# Tuning a nanobody against a Bacillota DUF5071 protein

The surface this nanobody covers is mostly helical, with acidic side chains set among hydrophobic and aromatic ones and a lysine on a nearby loop. It belongs to a DUF5071 domain-containing protein from Bacillota. All structures and outcomes here come from computation, not experiment.

Target sequence: MSEGAKLEDIYKLIKDLSWNNPEHVQRDAVKELSNLKDEDVILLAKQSNDLCSKPCWDNAAIVLKNIGYPANAMALPYLMEWFQDITWPGVRPIITTLKDIETKILIPHIKNASISAINENDDCWANGLVYLIKELNLDQADFNNDKLFWKLEKIADR

Starting nanobody: QVQLQQSGGGLVQAGGSLRLSCAASGRTFSIFAMGWFRQAPGKEREFVGGIRWSGGKTTYADSVRGRFTISRDDAKATVYLQMNSLKPEDTAVYYCATGLGPGLSTDPSSYGIWGQGTQVTVSS

A model of the two together, with the target as the first chain:
Amino acid sequence: MSEGAKLEDIYKLIKDLSWNNPEHVQRDAVKELSNLKDEDVILLAKQSNDLCSKPCWDNAAIVLKNIGYPANAMALPYLMEWFQDITWPGVRPIITTLKDIETKILIPHIKNASISAINENDDCWANGLVYLIKELNLDQADFNNDKLFWKLEKIADR
Amino acid sequence: QVQLQQSGGGLVQAGGSLRLSCAASGRTFSIFAMGWFRQAPGKEREFVGGIRWSGGKTTYADSVRGRFTISRDDAKATVYLQMNSLKPEDTAVYYCATGLGPGLSTDPSSYGIWGQGTQVTVSS
């Protein structure tokens, strides 16, 4: 049985995604990480101060796009947390990656994150999710016209 | 695959304190959030509190707010429930669980993997 890449090797490649590295280091890491599968794709999306940190997010979005759906599916719920602050680096590129995925696949993840933002009364996260919904050209009908979207907008302010 | 191993618990007099532990093994980077639940005999499992993996935000049920504290040790992949000012009504089996989504939920159906349970008994 062929063993997958060791976590240490994956961690190094993810750190290589940082814009602080030479461009060729970044490009090599994007190429290598585009072969990730199963649970390992989560490492590209989970927020971290010392692994997939903000300087990595532009390239992590490209890697997730290269992997494609359904292989990148396990990363999707974690990407919803990137919308806690729409001024964060990587937010625009990750929207581009999400646009490659059928909306019927994204909607459950957006719903789950919206429920969490509402339950936590997290105004900034709610605002970011509304921003994502609009960027994806979704509306109340896409959420079966339930009260979730209305509640999310009510919490999202200014 | 994540597995949760609980420890701590036992018998304590009212007003006392206990600390419960929930250690995760396996691919811990797949954990969204950790919740604590409890179930008294003949009652439904109820939310006690939880902690988001990202950022460490905590949430507590009103019945325990101010008395219970959740913390974590990332190096040990362990979440703790510090229970102070214990009352007889806190008697229950306590469970830790991993969340299925990015935030916290009070609904047990939002959690995927459960610890084995730890008995806490508070005597008068």
């Amino acid at each position: 049985m062929s063993e997958g890449a060791k976590l240490e090797d994956i961690y190094k490649l993810i750190k290589d995604l940082s814009w602080n590295n030479p461009e060729h280091v970044q490009r090599d890491a994007v190429k290598e990480l585009s072969n990730l599968k199963d649970e390992d794709v989560i490492l590209l999306a989970k927020q971290s101060n010392d692994l997939c940190s903000k300087p990595c997010w532009d390239n992590a979005a490209i890697v997730l796009k290269n992997i494609g759906y359904p292989a990148n599916a396990m990363a999707l719920p974690y990407l919803m947390e990137w919308f806690q602050d729409i001024t964060w680096p990587g937010v625009r590129p990750i929207i581009t990656t999400l646009k490659d995925i059928e909306t019927k696949i994204l909607i459950p993840h957006i719903k789950n994150a919206s429920i969490s933002a509402i339950n936590e009364n997290d105004d900034c996260w709610a605002n970011g999710l509304v921003y994502l919904i609009k960027e994806l050209n979704l509306d109340q009908a896409d959420f079966n016209n339930d009260k979730l979207f209305w509640k999310l907008e009510k919490i999202a302010d200014r | 695959q994540v597995q949760l191993q609980q420890s701590g618990g036992g018998l304590v007099q009212a007003g006392g304190s206990l600390r419960l532990s929930c250690a995760a093994s396996g691919r811990t980077f797949s954990i969204f959030a950790m919740g604590w639940f409890r179930q008294a005999p003949g009652k439904e499992r109820e939310f006690v509190g939880g902690i988001r993996w990202s950022g460490g935000k905590t949430t507590y049920a009103d019945s325990v707010r101010g008395r219970f504290t959740i913390s974590r040790d990332d190096a040990k992949a362990t979440v703790y429930l510090q229970m102070n000012s214990l009352k007889p009504e806190d008697t229950a089996v306590y469970y830790c669980a991993t969340g299925l989504g990015p935030g916290l939920s009070t609904d047990p159906s939002s959690y995927g993997i459960w610890g084995q349970g730890t008995q806490v008994t508070v005597s008068s």

Numbering runs sequentially along each chain, not by an antibody scheme. Target residues are always labelled as such, and all others belong to the binder.

At the start, CDR1 lies against target E39, D40, I42, L43, K46, P77 and Y78. CDR2 reaches target K46, E81, E120, D122 and W125, while CDR3 meets target E81, A113 and E120. Each design is built on and compared with the baseline, the best sequence so far.

## Design 1: K57Y and G112D

With K57Y and G112D, predicted binding comes out weaker than for the baseline. K57 in CDR2 rests against target E120, while G112 in CDR3 has no steady partner. The swaps remove a positive charge and add a negative one, which may suit this acidic surface poorly, but the variant has no reliable pose to confirm that. Neither is kept.

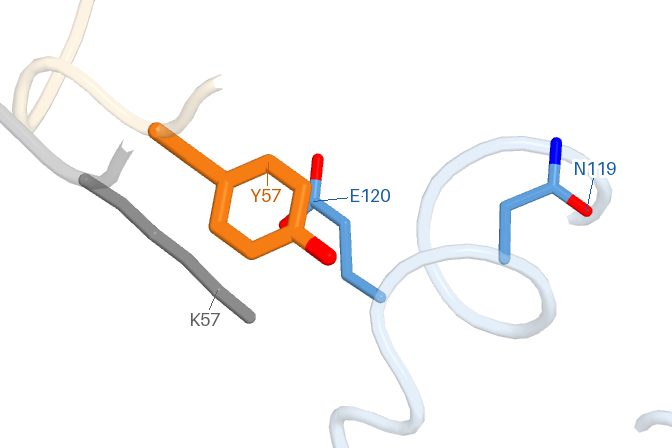
K57Y beside target N119 and E120, with the old side chain gray, the new one orange and target residues blue. Throughout, dashed lines are the polar contacts of just the one model drawn; a bond that most other predictions lack is treated as absent in the text.

## Design 2: F29V and K57Y

The F29V and K57Y swaps reduce predicted affinity for the target. F29 in CDR1 lies against target E39, I42 and L43, and its backbone hydrogen-bonds to target K46. Valine offers less hydrophobic surface, but the placement is too uncertain to blame either swap. The starting sequence remains the baseline.

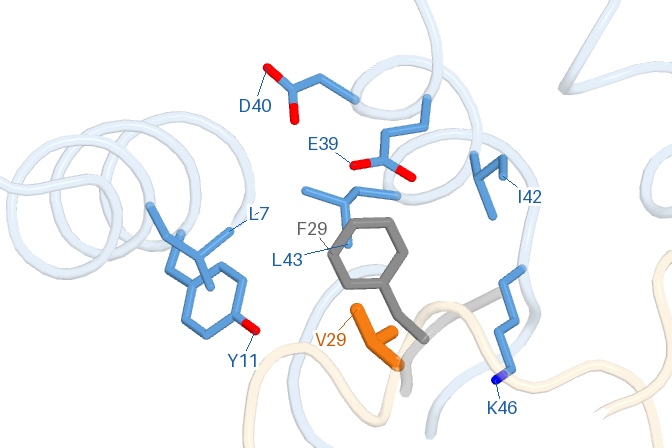
F29V with target E39, I42, L43 and K46.

## Design 3: F29V, S30L, W53L and G103P

With F29V, S30L, W53L and G103P, the binder is expected to bind more tightly. V29 keeps the contacts of F29, so this patch does not require a ring. L30 trades serine's backbone hydrogen bond to target Y78 for packing against target E39. In CDR2, L53 only grazes target K46, where tryptophan packed. In CDR3, P103 settles against target N112 and I115 and may stiffen the loop, whereas glycine made only glancing contact.

Nearby, R27 adds a salt bridge to target E39. F32 and R52 gain packing on target E81 as P102 loses it, and R52 gives up its packing on target E120 and its bridge to target D122. No single swap can take the credit, and all four enter the baseline.

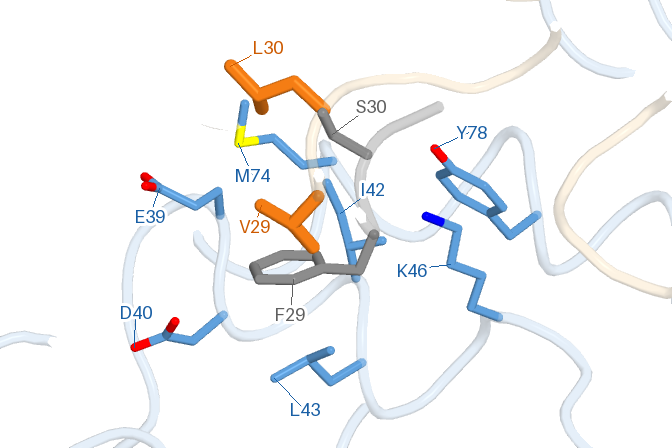
F29V and S30L with target E39, I42, L43, K46 and Y78.

## Design 4: L30F, I31D, F32L and G55Y

Set against the baseline, the variant with L30F, I31D, F32L and G55Y is far inferior in predicted binding. It has no dependable pose. In the baseline, L30 meets target E39, F32 covers target P77, Y78 and E81, and the backbones of I31 and G55 hydrogen-bond to target K46 and Q47, respectively. Shrinking F32, adding an acid or crowding the backbone at G55 could each hurt. All are dropped.

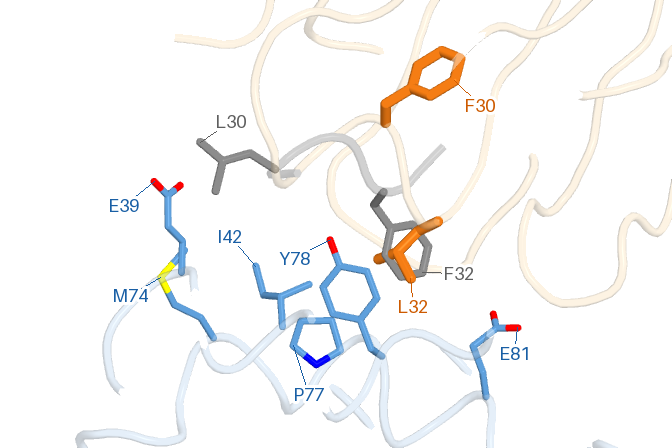
F32L and L30F with target E39, P77, Y78 and E81.

## Design 5: L104G

The modeling suggests that L104G greatly loosens binding. L104 in CDR3 only brushes target S116, N119 and E120, yet the glycine variant cannot be placed reliably. Such light contacts do not explain the loss. Leucine stays.

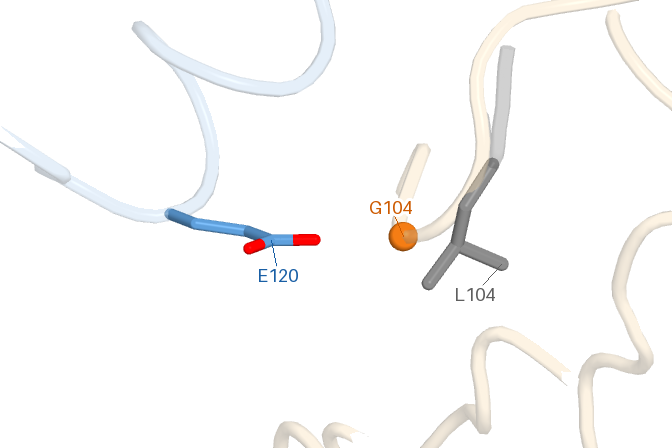
L104G near target E120.

## Design 6: I31M and K57Y

When you put I31M and K57Y into the binder, predicted affinity rises sharply. M31 loses isoleucine's backbone hydrogen bond to target K46 and only skims that residue and target Y78. Y57 packs against target E120, as lysine did. F32 loses its packing on target P77 and E81, and S54 its hydrogen bond to the target Q47 backbone.

These contacts do not account for the gain. K57Y also appears in designs 1 and 2, so its value may depend on its neighbors, or the other swaps may drive these outcomes. Both swaps join the baseline.

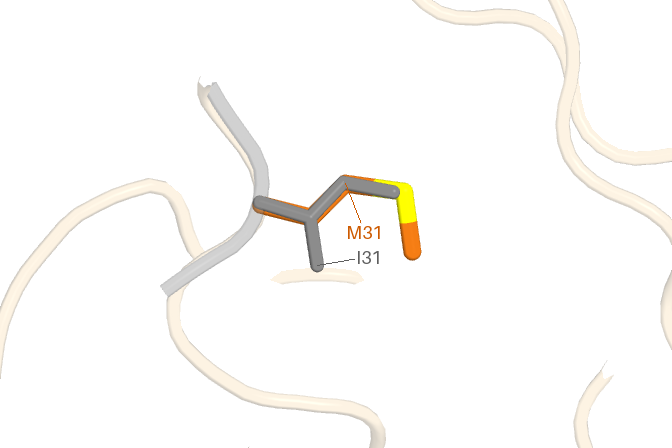
I31M, with no target residue close enough to be drawn.

## Design 7: M31L and R52Y

With M31L and R52Y, predicted binding comes out far weaker than for the baseline. M31 touches the target only lightly, but R52 in CDR2 forms salt bridges with target E81 and E120 and lies against target W125. Tyrosine cannot supply that charge, making R52Y the likelier cause, though the pose is uncertain and the swaps are not separated. Neither is kept.

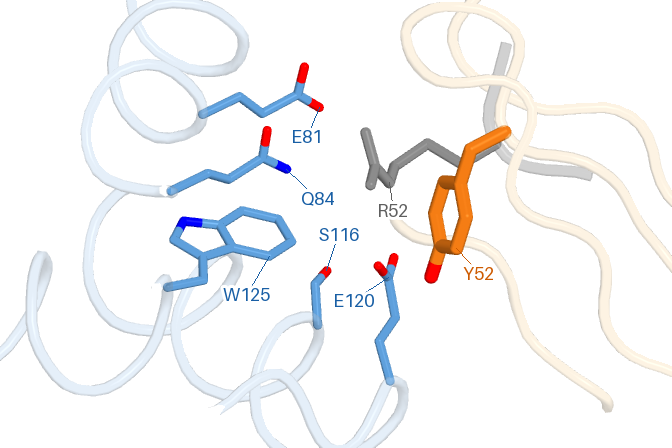
R52Y laid onto the baseline's pose, with target E81, E120 and W125.

## Design 8: L104G

The L104G swap, made on the current baseline, enhances predicted affinity. Leucine just grazes target S116, and glycine has no steady contact. The gains lie in CDR1: R27 picks up packing on target E39 and a salt bridge to target D40, and the V29 backbone hydrogen-bonds to target Y78. Meanwhile V29 leaves target E39, and S54 loses its packing on target K46 and Y78.

The effect seems indirect, perhaps a reseating of the binder. This baseline differs from that of design 5 only by I31M and K57Y, so a swap's predicted effect can reverse with context. G104 is carried forward.

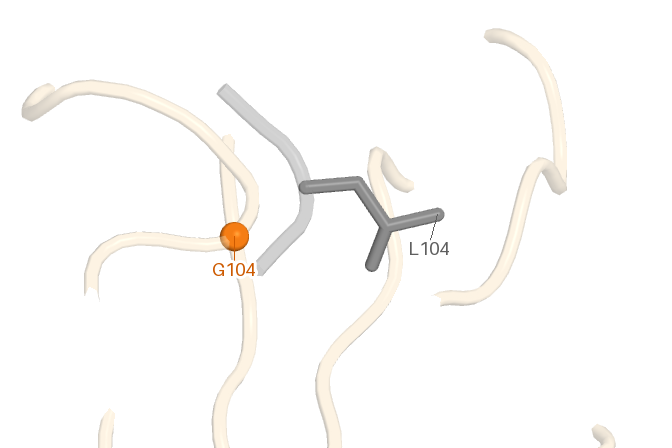
L104G, with no target residue near enough to be shown.

## Design 9: L30S, F32L, L100P and P102G

With L30S, F32L, L100P and P102G, the binder is expected to bind far less tightly. S30 regains the backbone hydrogen bond to target Y78 but loses leucine's packing on target E39. L32 reaches only target Y78, where phenylalanine also covered target P77 and E81. In CDR3, P100 just brushes target P77 instead of packing against target I42 and M74, and G102 loses proline's contact with target N112. V29 also slips off target I42.

Every swap makes a side chain smaller, so the combined loss of packing is a plausible cause. The baseline stands.

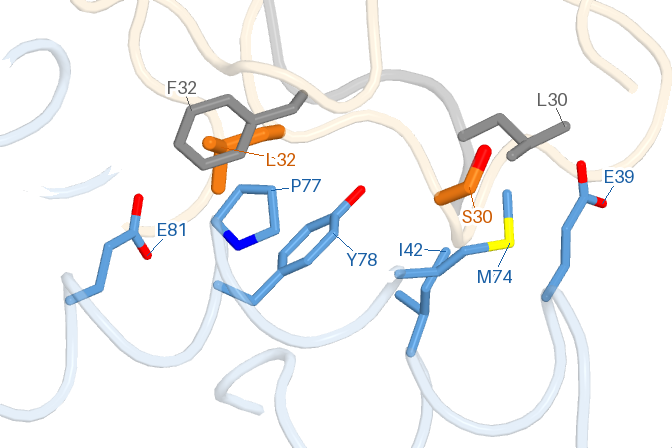
F32L and L30S with target E39, P77, Y78 and E81.

## Design 10: R52L and P102F

Compared with the baseline, the variant with R52L and P102F is far inferior in predicted binding. No trustworthy pose emerges. Leucine cannot replace the salt bridges from R52 to target E81 and E120, while phenylalanine puts a bulky ring where P102 meets target N112. Either could contribute, and both are discarded.

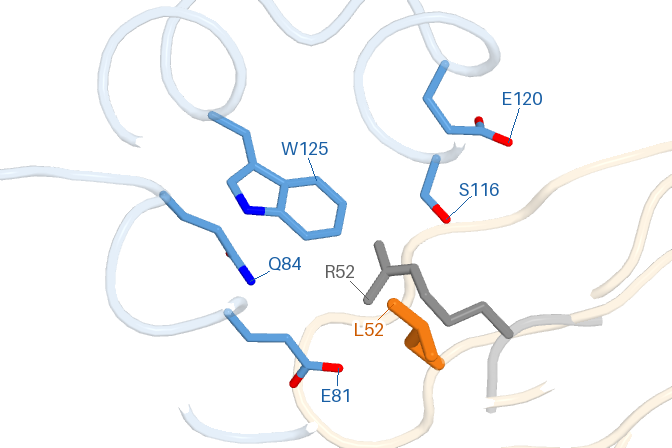
R52L with target E81, E120 and W125.

## Design 11: R52F and Y57H

The modeling suggests that R52F with Y57H greatly loosens binding, and the placement is uncertain. A phenyl ring might suit target W125, but it leaves target E81 and E120 without their charged partner. Y57 now packs along target N119 and E120 and hydrogen-bonds to the target N119 backbone, which the shorter histidine may not reach. Neither swap is kept.

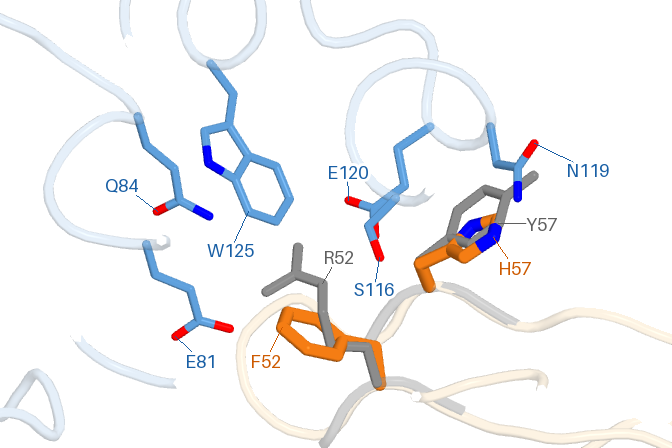
R52F and Y57H laid onto the baseline's pose, with target E81, N119, E120 and W125.

## Design 12: R27Q

When you put R27Q into the binder, predicted affinity falls steeply. R27 in CDR1 lies against target E39 and forms salt bridges with it and target D40. Glutamine can hydrogen-bond, but it is shorter and neutral, and the variant has no settled pose. This lone swap isolates the importance of R27, probably through its charge and reach. Arginine stays.

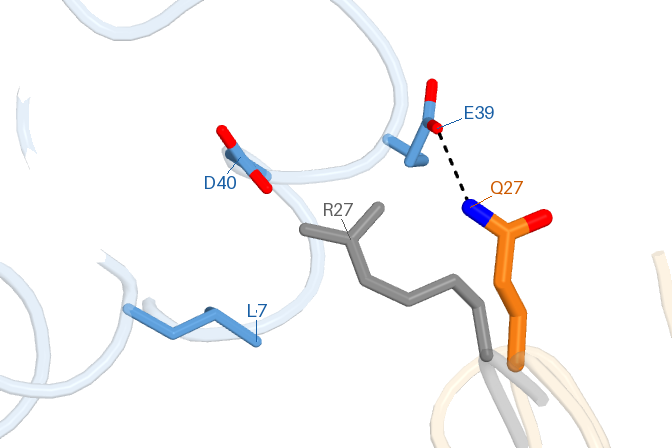
R27Q with target L7, E39 and D40.

## Design 13: R27I and P103L

With R27I and P103L, predicted binding comes out far weaker than for the baseline. Isoleucine cannot pair with target E39 and D40 as R27 does. P103 by now only skims target S116, though replacing it could relax CDR3. Without a reliable pose the effects cannot be untangled, and both swaps are dropped.

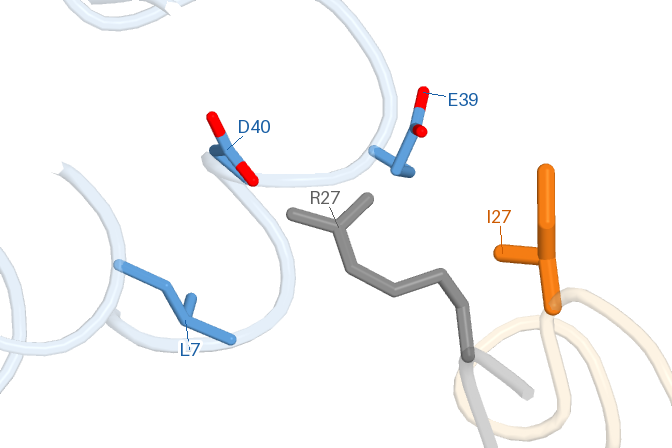
R27I with target L7, E39 and D40.

## Design 14: L30F and S54G

The L30F and S54G swaps greatly reduce predicted affinity, leaving no convincing pose. Phenylalanine may be too bulky where L30 meets target E39, and glycine lacks the hydroxyl of S54, a residue that hydrogen-bonds to target E81. Either could be responsible. The baseline is unchanged.

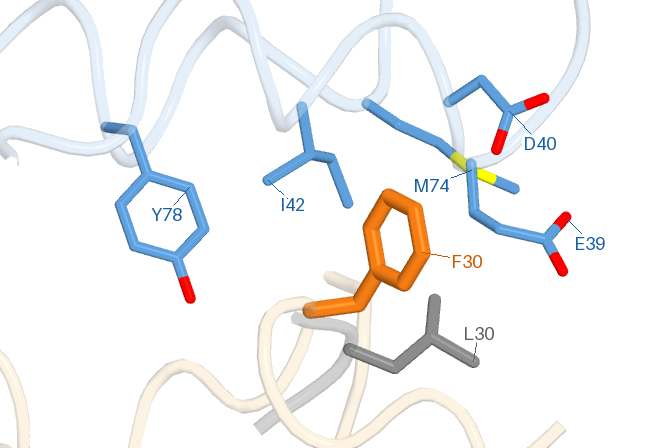
L30F laid onto the baseline's pose, with target E39, I42, M74 and Y78.

## Design 15: R27L, L30M, L100Y and P103I

With R27L, L30M, L100Y and P103I, the binder is expected to bind far less tightly. Its position on the target is unresolved. R27L removes the charge facing target E39 and D40, which may be enough by itself. Tyrosine could also crowd target I42 and M74, where L100 packs. The effects of replacing L30, against target E39, and P103, near target S116, cannot be separated out. None is kept.

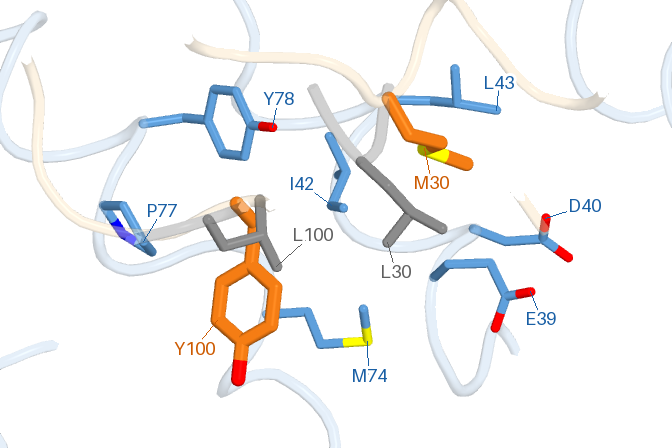
L100Y and L30M with target E39, I42, M74 and P77.

## Design 16: R27K, Y57R, L100P and P102K

Against the baseline, the variant with R27K, Y57R, L100P and P102K is far inferior in predicted binding, with no dependable pose. Lysine keeps the charge facing target E39 and D40 but lacks arginine's broad hydrogen-bonding tip. The other swaps disturb Y57 on target N119 and E120, L100 on target I42 and M74, and P102 on target N112. Added positive charge does not rescue this combination, though R27K alone remains untested. All are discarded.

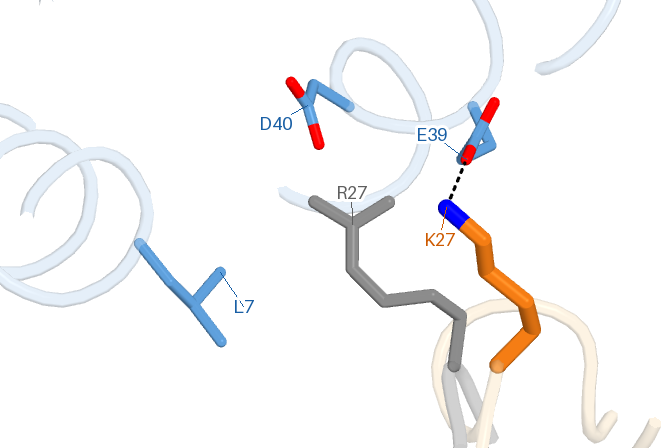
R27K with target L7, E39 and D40.

## Design 17: L30R

The modeling suggests that L30R greatly loosens binding. L30 packs against target E39, so a salt bridge might seem within reach, yet the arginine variant cannot be placed reliably. Hydrophobic target I42 and M74 are also close, and a long, charged side chain may fit poorly beside them. Leucine stays.

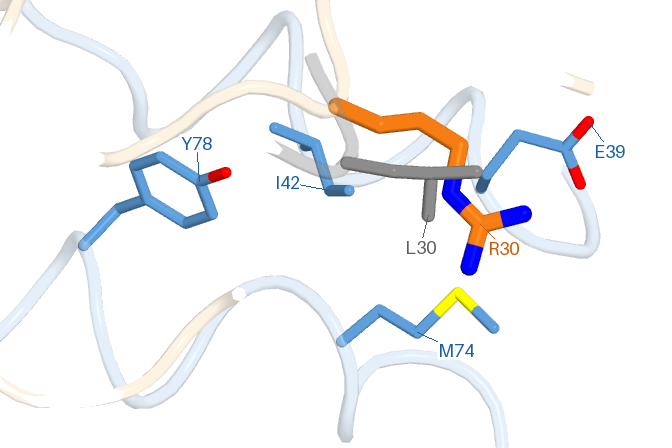
L30R with target E39, I42, M74 and Y78.

## What the target wants from a binder

The best design overall is design 8, which carries F29V, S30L, I31M, W53L, K57Y, G103P and L104G. Its modeled interface is confident, and its predicted binding is far better than at the start.

Final nanobody: QVQLQQSGGGLVQAGGSLRLSCAASGRTVLMFAMGWFRQAPGKEREFVGGIRLSGGYTTYADSVRGRFTISRDDAKATVYLQMNSLKPEDTAVYYCATGLGPPGSTDPSSYGIWGQGTQVTVSS

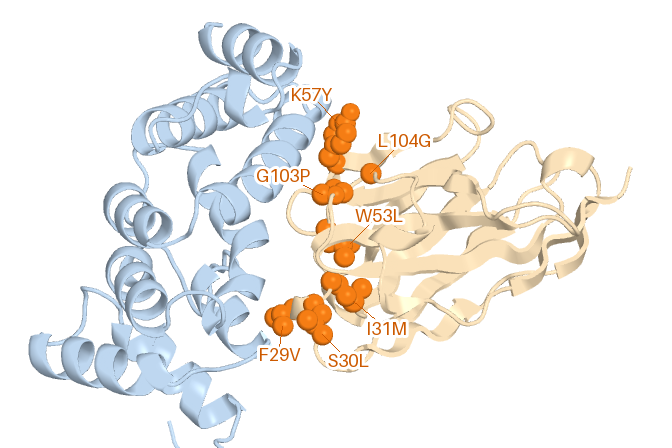
The whole final complex, with the target pale blue, the binder pale orange and side chains that differ from the start as orange spheres.

The predictions favor an arginine at each of two acidic sites: R27 for target E39 and D40, and R52 for target E81 and E120, beside target W125. Every design replacing either fares far worse, although only R27 is tested alone.

Around these, the predictions favor moderately sized hydrophobic side chains: V29 on target I42 and L43, L30 against target E39, and L100 on target I42 and M74. Rings fit at F32, over target P77, Y78 and E81, at Y57, along target N119 and E120, and at P102, against target N112. The small, polar S54 hydrogen-bonds to target E81, and the backbones of V29 and M31 do so to target Y78. Most of these preferences rest on combined swaps, and the benefit of G104 depends on context.

The predictions argue against neutralizing either arginine, shrinking several packing residues together, or placing arginine at binder position 30 simply because an acid lies nearby.